Designing a minibinder against a Myxococcia polyhydroxyalkanoic acid system protein

The starting design is a 63-residue minibinder that lays two helices against a polyhydroxyalkanoic acid system protein from Myxococcia.

Target sequence: MATIEIRRSHAMPVEELRKKVDQISGSLEAKYAVHGRWQGDEMLLEGSGMTRGVKGRIKLEASTVLIELDLPLLLRPMKGQVEESIARKLDKVLAGG

Starting design: PPPNSPAGRRRAKARADRSEAKIIAYLDKAERNGGKLSPADRAEHERQLRILFNYPDAEDREQ

Backbone model:
């Protein structure tokens, strides 16, 4: 199913977290050409160009953030670097908030 | 030139752009072949991925 799953707890108001998730989306677009759009309480992610075939979502819950990405087979050699980059950015967002 | 200089950044961007184009071409090739690449093509595709992922974030480069 999902190649990368990142789950973190948080104590932020969801509105504040939503703004910070927009910042994460911008970083994903700049580095990986992965584009996000909101549908309710989750952002849907879709890769383009060199990340074509990447799909995912960022789901905002009251005390949990779930990030899921599905990497196509040929991009899986970069799984560790992608996961580390996303986790680092999310941890910074939740810590420095 | 030094990697953080303007000339170094232009060279790194050009390398990243070429790698991105090759990565996309390998994705197209794999799609024509049932999602597969030969061992040689897979190795080269992975080499191009490493070149691209060693390229710094756009935000880190100029802003």
């Amino acid at each position: 199913m999902a190649t990368i799953e990142i789950r973190r707890s948080h104590a932020m108001p969801v509105e504040e977290l939503r703004k910070k998730v927009d910042q994460i989306s911008g970083s994903l677009e700049a580095k990986y050409a992965v584009h996000g759009r909101w549908q309710g309480d989750e952002m849907l992610l879709e890769g383009s160009g060199m990340t074509r075939g990447v799909k995912g979502r960022i789901k905002l819950e009251a005390s949990t953030v779930l990030i899921e990405l599905d990497l196509p087979l040929l991009l899986r050699p970069m799984k560790g670097q992608v996961e580390e980059s996303i986790a680092r950015k999310l941890d910074k967002v939740l810590a420095g908030g | 030139p030094p990697p953080n200089s303007p000339a170094g950044r232009r060279r790194a961007k050009a390398r990243a752009d070429r790698s991105e184009a090759k990565i996309i071409a390998y994705l197209d090739k794999a799609e024509r072949n049932g999602g597969k690449l030969s061992p040689a093509d897979r190795a080269e595709h992975e080499r191009q991925l490493r070149i691209l992922f060693n390229y710094p974030d756009a935000e880190d480069r100029e802003q």

Binder helix 1 covers the target loop bearing Gly49, Met50 and Arg52. Helix 2 crosses a hydrophobic patch around target Leu74 and Met78, then reaches target Lys31 and Lys89. All structures and effects on binding here are computational predictions, not measurements. Each round mutates the current lead, the best design so far, and only improvements are carried forward.

Round 1. Problem: Would isoleucine in place of Leu27 and glutamine in place of Glu31 make a stronger or weaker candidate? Solution: Neither; predicted binding is equivalent. On helix 1, Ile27 keeps target Met50 and Arg52 but loses Leu74, while neutral Gln31 gives up the salt bridge to Arg52. Neither lost contact seems essential.

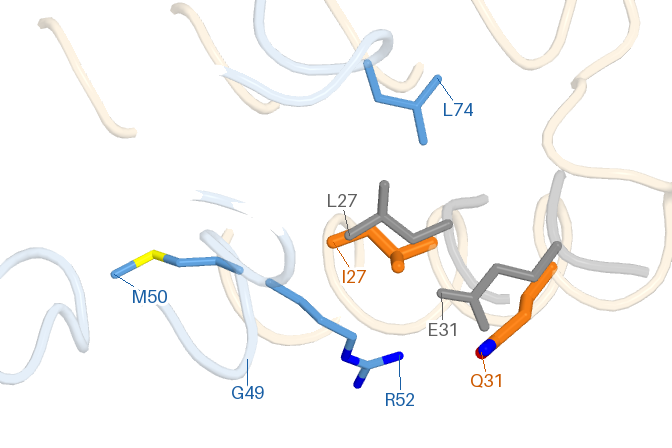
Isoleucine in place of Leu27 and glutamine in place of Glu31 near target Met50, Arg52 and Leu74, with old side chains gray, new ones orange and target residues blue. In every panel, a dashed line is a polar contact in that particular model; the text goes by what most predictions agree on, which may be fewer bonds.

Round 2. Problem: Is glutamine in place of Leu52, with tryptophan in place of Asp57, predicted to improve on the current lead? Solution: Yes, and both are kept. On helix 2, Gln52 still meets target Met50, and Trp57 rests against target Lys31, forgoing salt bridges to Lys31 and Lys89. Binder Phe53 gains target Gln81 and Ser85, and binder Glu59 hydrogen-bonds to target Ser27, so the benefit may be indirect.

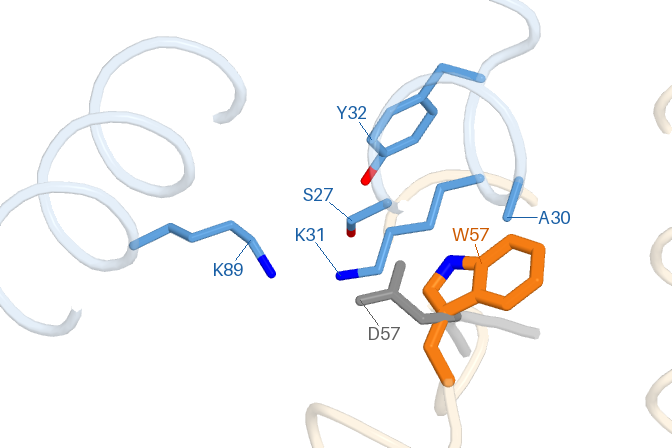
Tryptophan in place of Asp57, near target Lys31 and Lys89.

Round 3. Problem: What verdict would you give methionine in place of Glu46 and lysine in place of Leu49? Solution: Very unfavourable; predicted binding falls sharply. These helix 2 positions lay against target Pro77, Leu75 and Met78, and the variant cannot be placed reliably. Burying lysine's charge in that hydrophobic patch is a plausible cause.

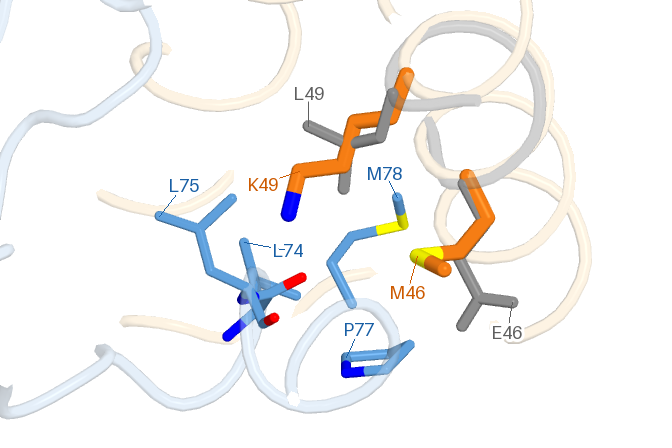
Lysine in place of Leu49 and methionine in place of Glu46, overlaid on the earlier pose beside target Leu75, Pro77 and Met78.

Round 4. Problem: What would you anticipate from leucine in place of Gln52 and tyrosine in place of Glu59? Solution: A predicted decline. Leu52 keeps target Met50, but Tyr59, late in helix 2, loses the hydrogen bond to target Ser27 and the salt bridge to Lys31. Binder Phe53 also leaves target Gln81 and Ser85. These uncompensated losses may explain the result.

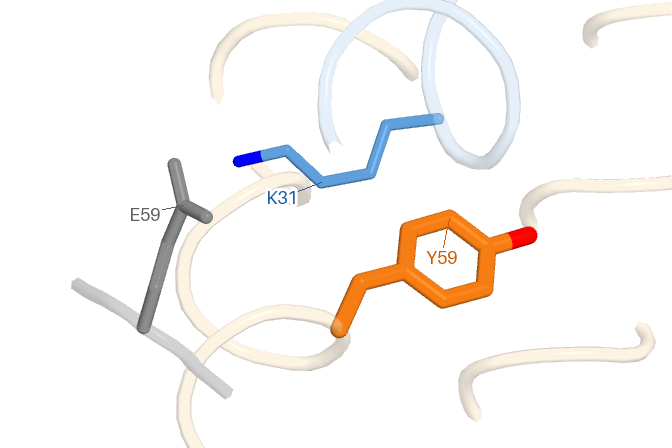
Tyrosine in place of Glu59 near target Lys31, with the old binder overlaid on the new pose.

Round 5. Problem: Does tryptophan in place of Phe53, with glutamate in place of Gln63, damage the interface? Solution: Yes, binding is expected to suffer. Trp53 meets the same target residues, Met78, Gln81, Val82 and Ser85, and the binder's last residue has no stable partner either way. Binder Glu59 loses its salt bridge to target Lys31, perhaps because the larger ring shifts helix 2.

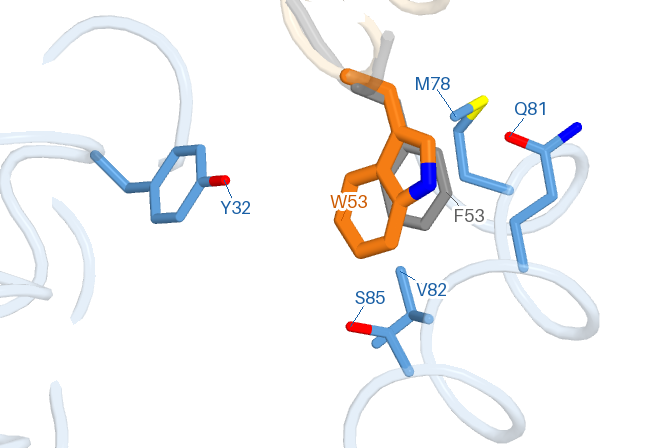
Tryptophan in place of Phe53, among target Met78, Gln81, Val82 and Ser85.

Round 6. Problem: Does the binder gain or lose affinity with tyrosine in place of Ile23 and tryptophan in place of Glu31? Solution: It loses a great deal of predicted affinity. Ile23 touched target Met50 and Glu31 paired with target Arg52; now no dependable arrangement emerges. Bulky rings on helix 1 may crowd that target loop.

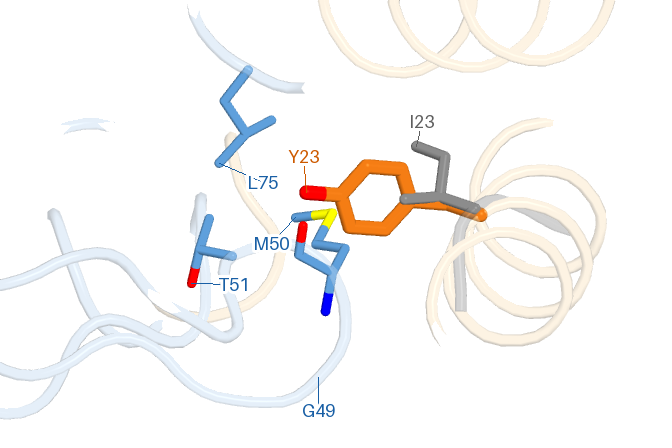
Tyrosine in place of Ile23, overlaid on the earlier pose near target Gly49 and Met50.

Round 7. Problem: Would leucine in place of Ile24 and glutamate in place of Gln52 make a stronger or weaker candidate? Solution: Far weaker, by prediction. Both original residues touched target Met50, with Ile24 also against Gly49, and the variant's placement is uncertain. A charge beside methionine, or altered branching against the loop, could be responsible.

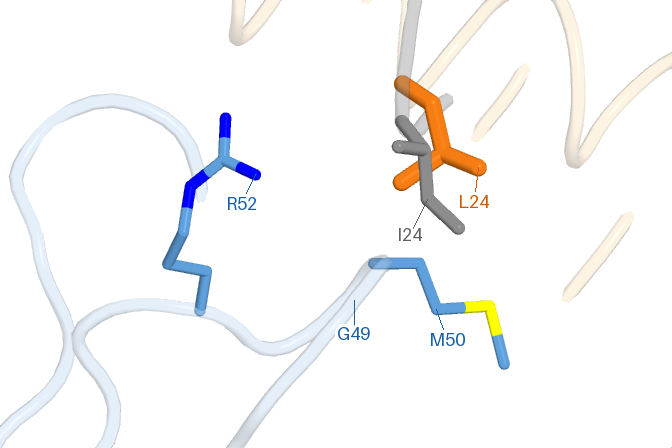
Leucine in place of Ile24, near target Gly49, Met50 and Arg52.

Round 8. Problem: Is leucine in place of His45, with glutamine in place of Leu49, predicted to be an improvement? Solution: Yes, and this becomes the current lead. On helix 2, Leu45 offers target Leu74 a more hydrophobic partner. Gln49 hydrogen-bonds to that residue's backbone while still touching target Met78. Binder Phe53 trades target Gln81 and Ser85 for Tyr32 and Leu75. Either mutation, or both, could supply the gain.

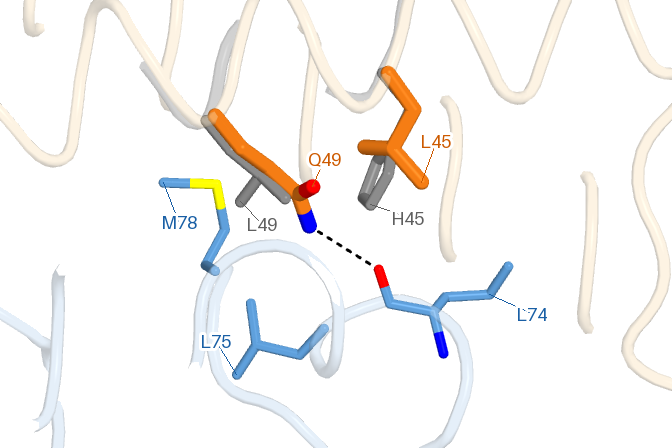
Glutamine in place of Leu49 and leucine in place of His45, beside target Leu74, Leu75 and Met78.

Round 9. Problem: How would you judge leucine in place of both Pro56 and Glu59? Solution: Favourably; predicted binding rises, and both are kept. Pro56 only grazed target Lys31, whereas Leu56 lies against Lys31 and Tyr32, and leucine generally suits a helix better. Leu59 has no lasting contact, giving up target Ser27 and Lys89. Binder Asp60 may compensate, now forming salt bridges to target Lys31 and Lys89 and a hydrogen bond to Tyr32.

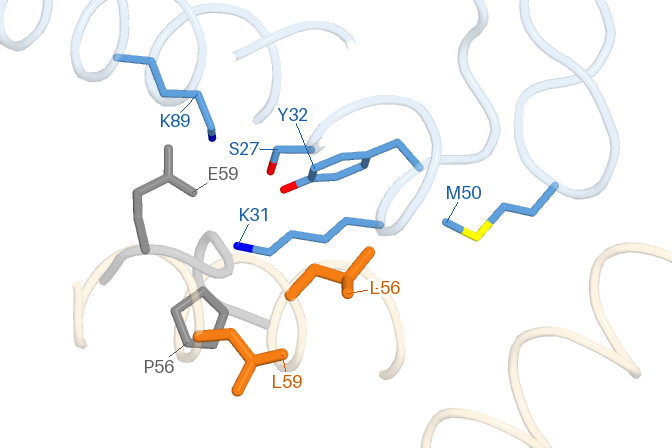
Leucine in place of Pro56 and Glu59, near target Ser27, Lys31, Tyr32 and Lys89.

Round 10. Problem: What would you expect from histidine in place of Phe53 and lysine in place of Asp60? Solution: A large predicted decline. The more polar His53 keeps target Met78 but exchanges Tyr32 for Gln81. Lys60 loses aspartate's salt bridges and hydrogen bond, and probably repels target Lys31 and Lys89.

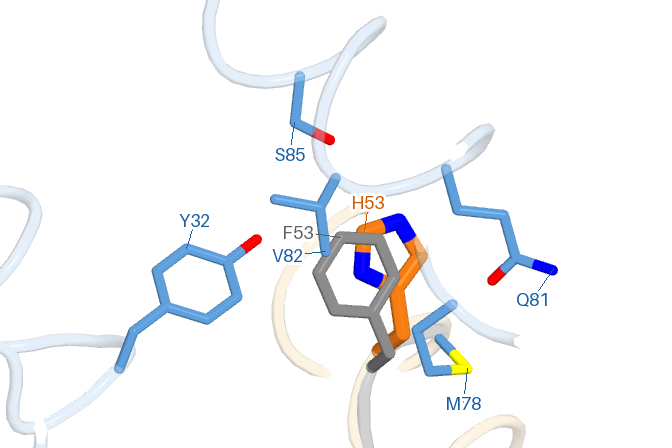
Histidine in place of Phe53, near target Tyr32, Met78 and Gln81.

Round 11. Problem: Do isoleucine in place of Glu31 and glutamine in place of Asp60 harm the interface? Solution: Yes, modelled binding suffers badly, and no trustworthy pose remains. The acids paired with target Arg52 at one end of the site and Lys31 and Lys89 at the other. Since round 1 tolerates losing Glu31, suspicion falls more on neutralising Asp60.

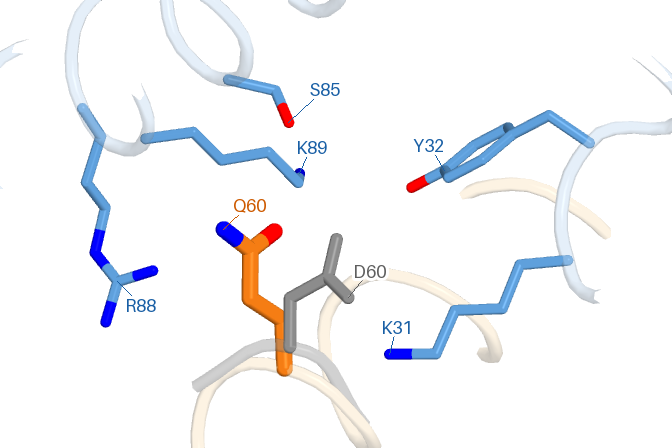
Glutamine in place of Asp60, overlaid on the earlier pose near target Lys31, Tyr32 and Lys89.

Round 12. Problem: Is affinity gained or lost with valine in place of Ile23 and alanine in place of Asp60? Solution: Predicted affinity drops steeply, and the binder finds no clear seat. Valine offers target Met50 less surface, and alanine cannot pair with the target lysines. Asp60 again looks important, though it has not been changed alone.

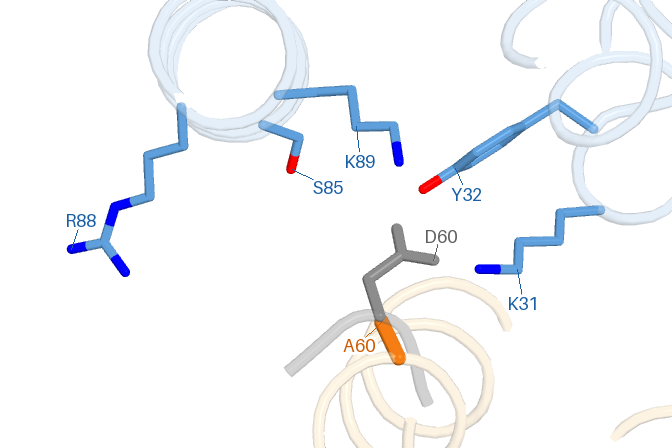
Alanine in place of Asp60, near target Lys31, Tyr32 and Lys89.

Round 13. Problem: Would glutamate in place of Gln49 and tyrosine in place of Arg61 strengthen or weaken binding? Solution: Weaken it, the prediction suggests. Glu49 touches target Leu75 and Met78 but loses the hydrogen bond to the Leu74 backbone, presumably because a carboxylate cannot donate one as an amide can. Binder position 61 only brushes target Arg88 either way.

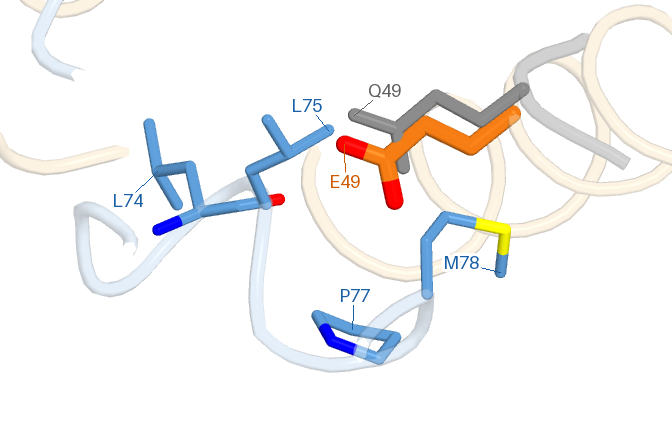
Glutamate in place of Gln49, beside target Leu74, Leu75 and Met78.

Round 14. Problem: Does valine in place of Glu20, with methionine in place of Gly35, improve on the current lead? Solution: No, it is a predicted step backward. Position 20 on helix 1 still touches target Met50, and loop position 35 still skims target Leu74. Binder Trp57 even gains target Arg88, so the contacts do not explain the decline.

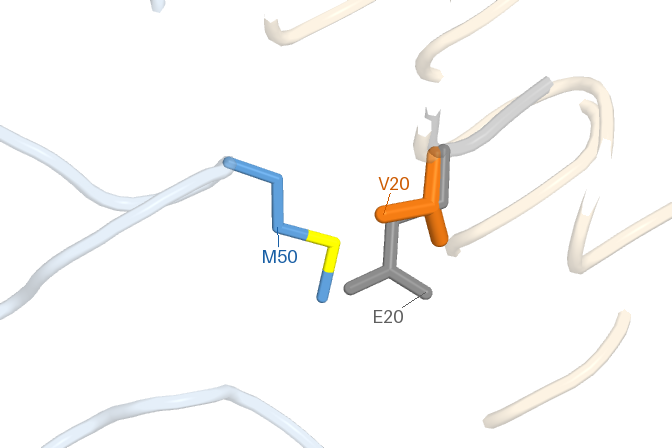
Valine in place of Glu20, beside target Met50.

Round 15. Problem: What is your verdict on tyrosine in place of Glu31 and leucine in place of Gln52? Solution: Neutral; predicted binding is flat. Tyr31 lies against target Arg52, which may offset the lost salt bridge, and Leu52 stays on target Met50. Binder Phe53 also reaches Met50, while binder Leu27 loses Arg52.

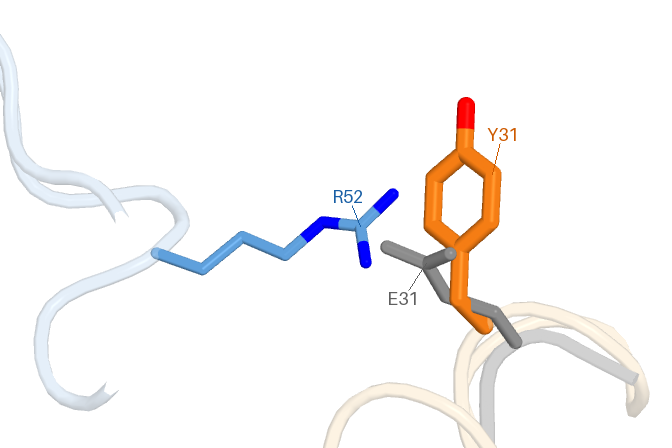
Tyrosine in place of Glu31, beside target Arg52.

Round 16. Problem: What would you anticipate from serine in place of Arg42 and glutamine in place of Arg50? Solution: A decline in computed binding. On helix 2, short Ser42 no longer reaches target Leu74, and Gln50 leaves target Met78 to hydrogen-bond with Gln81. Binder Phe53 loses target Tyr32. The arginines' long hydrocarbon stems probably help cover the hydrophobic patch.

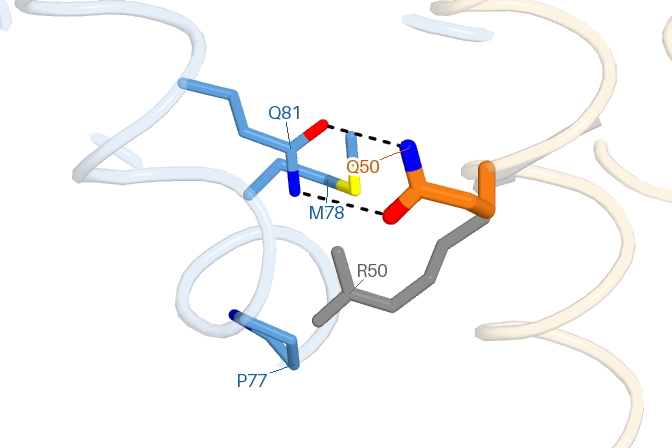
Glutamine in place of Arg50, near target Pro77, Met78 and Gln81.

Round 17. Problem: Do leucine in place of Gln52 and aspartate in place of Trp57 damage the interface? Solution: No, binding is predicted to benefit, and both are kept. Leu52 holds target Met50, while Asp57 exchanges contact with target Ser85 for a salt bridge to Arg88, despite the like charge of target Glu84 nearby. This reverses round 2, suggesting that context matters: with binder Asp60 engaging the lysines, Asp57 has a different partner.

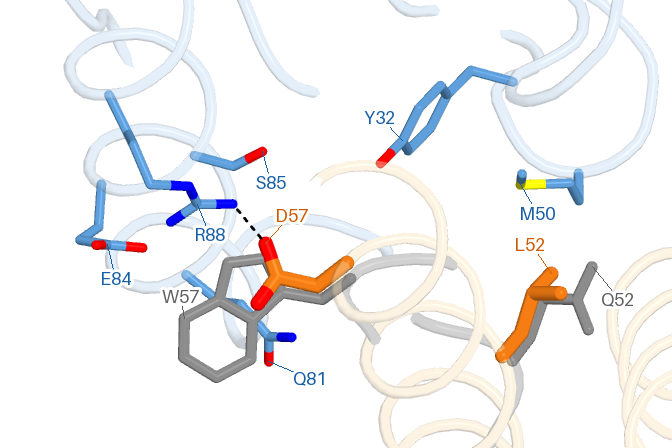
Aspartate in place of Trp57 and leucine in place of Gln52, near target Met50, Glu84 and Arg88.

Round 18. Problem: Is affinity gained or lost with tyrosine in place of Leu27 and methionine in place of Leu45? Solution: Neither; predicted affinity is about the same. Tyr27 keeps target Met50, Arg52 and Leu74 and adds a hydrogen bond to the Arg52 backbone, while Met45 still covers Leu74. Both seem to preserve the packing, with no evident net gain.

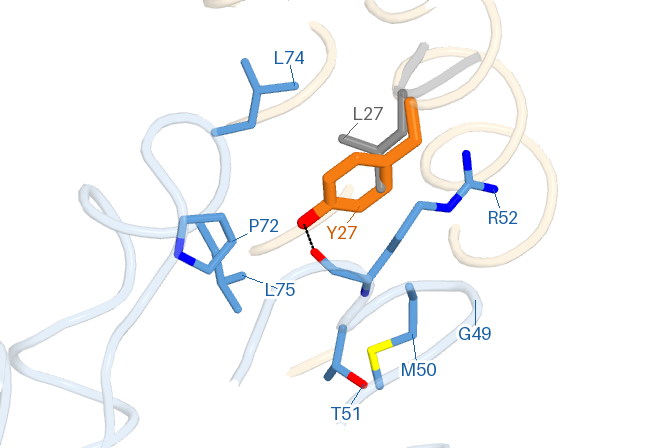
Tyrosine in place of Leu27, near target Met50, Arg52 and Leu74.

Round 19. Problem: Is histidine in place of Glu20, with lysine in place of Arg50, predicted to be an improvement? Solution: No, it is roughly equal. His20 still touches target Met50. Lys50 loses a hydrogen bond to the backbone of target Pro77 but stays against Met78, suggesting that the long stem matters more than that bond.

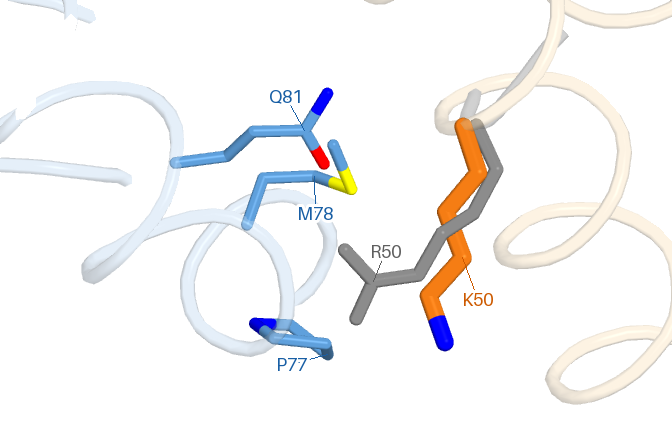
Lysine in place of Arg50, near target Pro77, Met78 and Gln81.

The best design comes from round 17 and is predicted to bind far better than the start, with a confidently modelled interface. It carries leucine in place of His45, Pro56 and Glu59, and glutamine in place of Leu49.

Final design: PPPNSPAGRRRAKARADRSEAKIIAYLDKAERNGGKLSPADRAELERQQRILFNYLDALDREQ

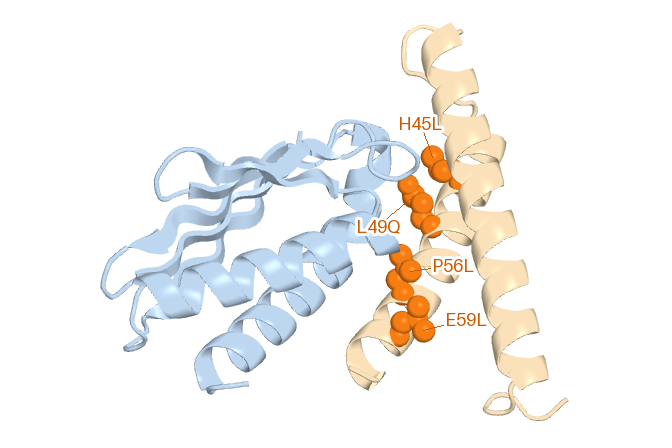
The final complex, with the target pale blue, the binder pale orange and side chains that differ from the start as orange spheres.

The predictions favour a hydrophobic centre with charged edges, although paired mutations leave individual contributions uncertain. Around target Met50, they favour aliphatic Ile23, Ile24 and Leu52 on the binder, with some latitude at positions 27 and 31. Over target Leu74 and Met78, they favour leucine or methionine at binder position 45, a hydrogen-bond-donating glutamine at 49, long side chains at 42 and 50, and phenylalanine at 53. Binder Leu56 suits target Lys31 and Tyr32, and aspartates at 57 and 60 complement target Arg88, Lys31 and Lys89. The changes to avoid are those found in variants predicted to bind less well, notably a charge at 49, an acid at 52, a larger or smaller residue at 23, tryptophan or histidine at 53, and loss of the acid at 60.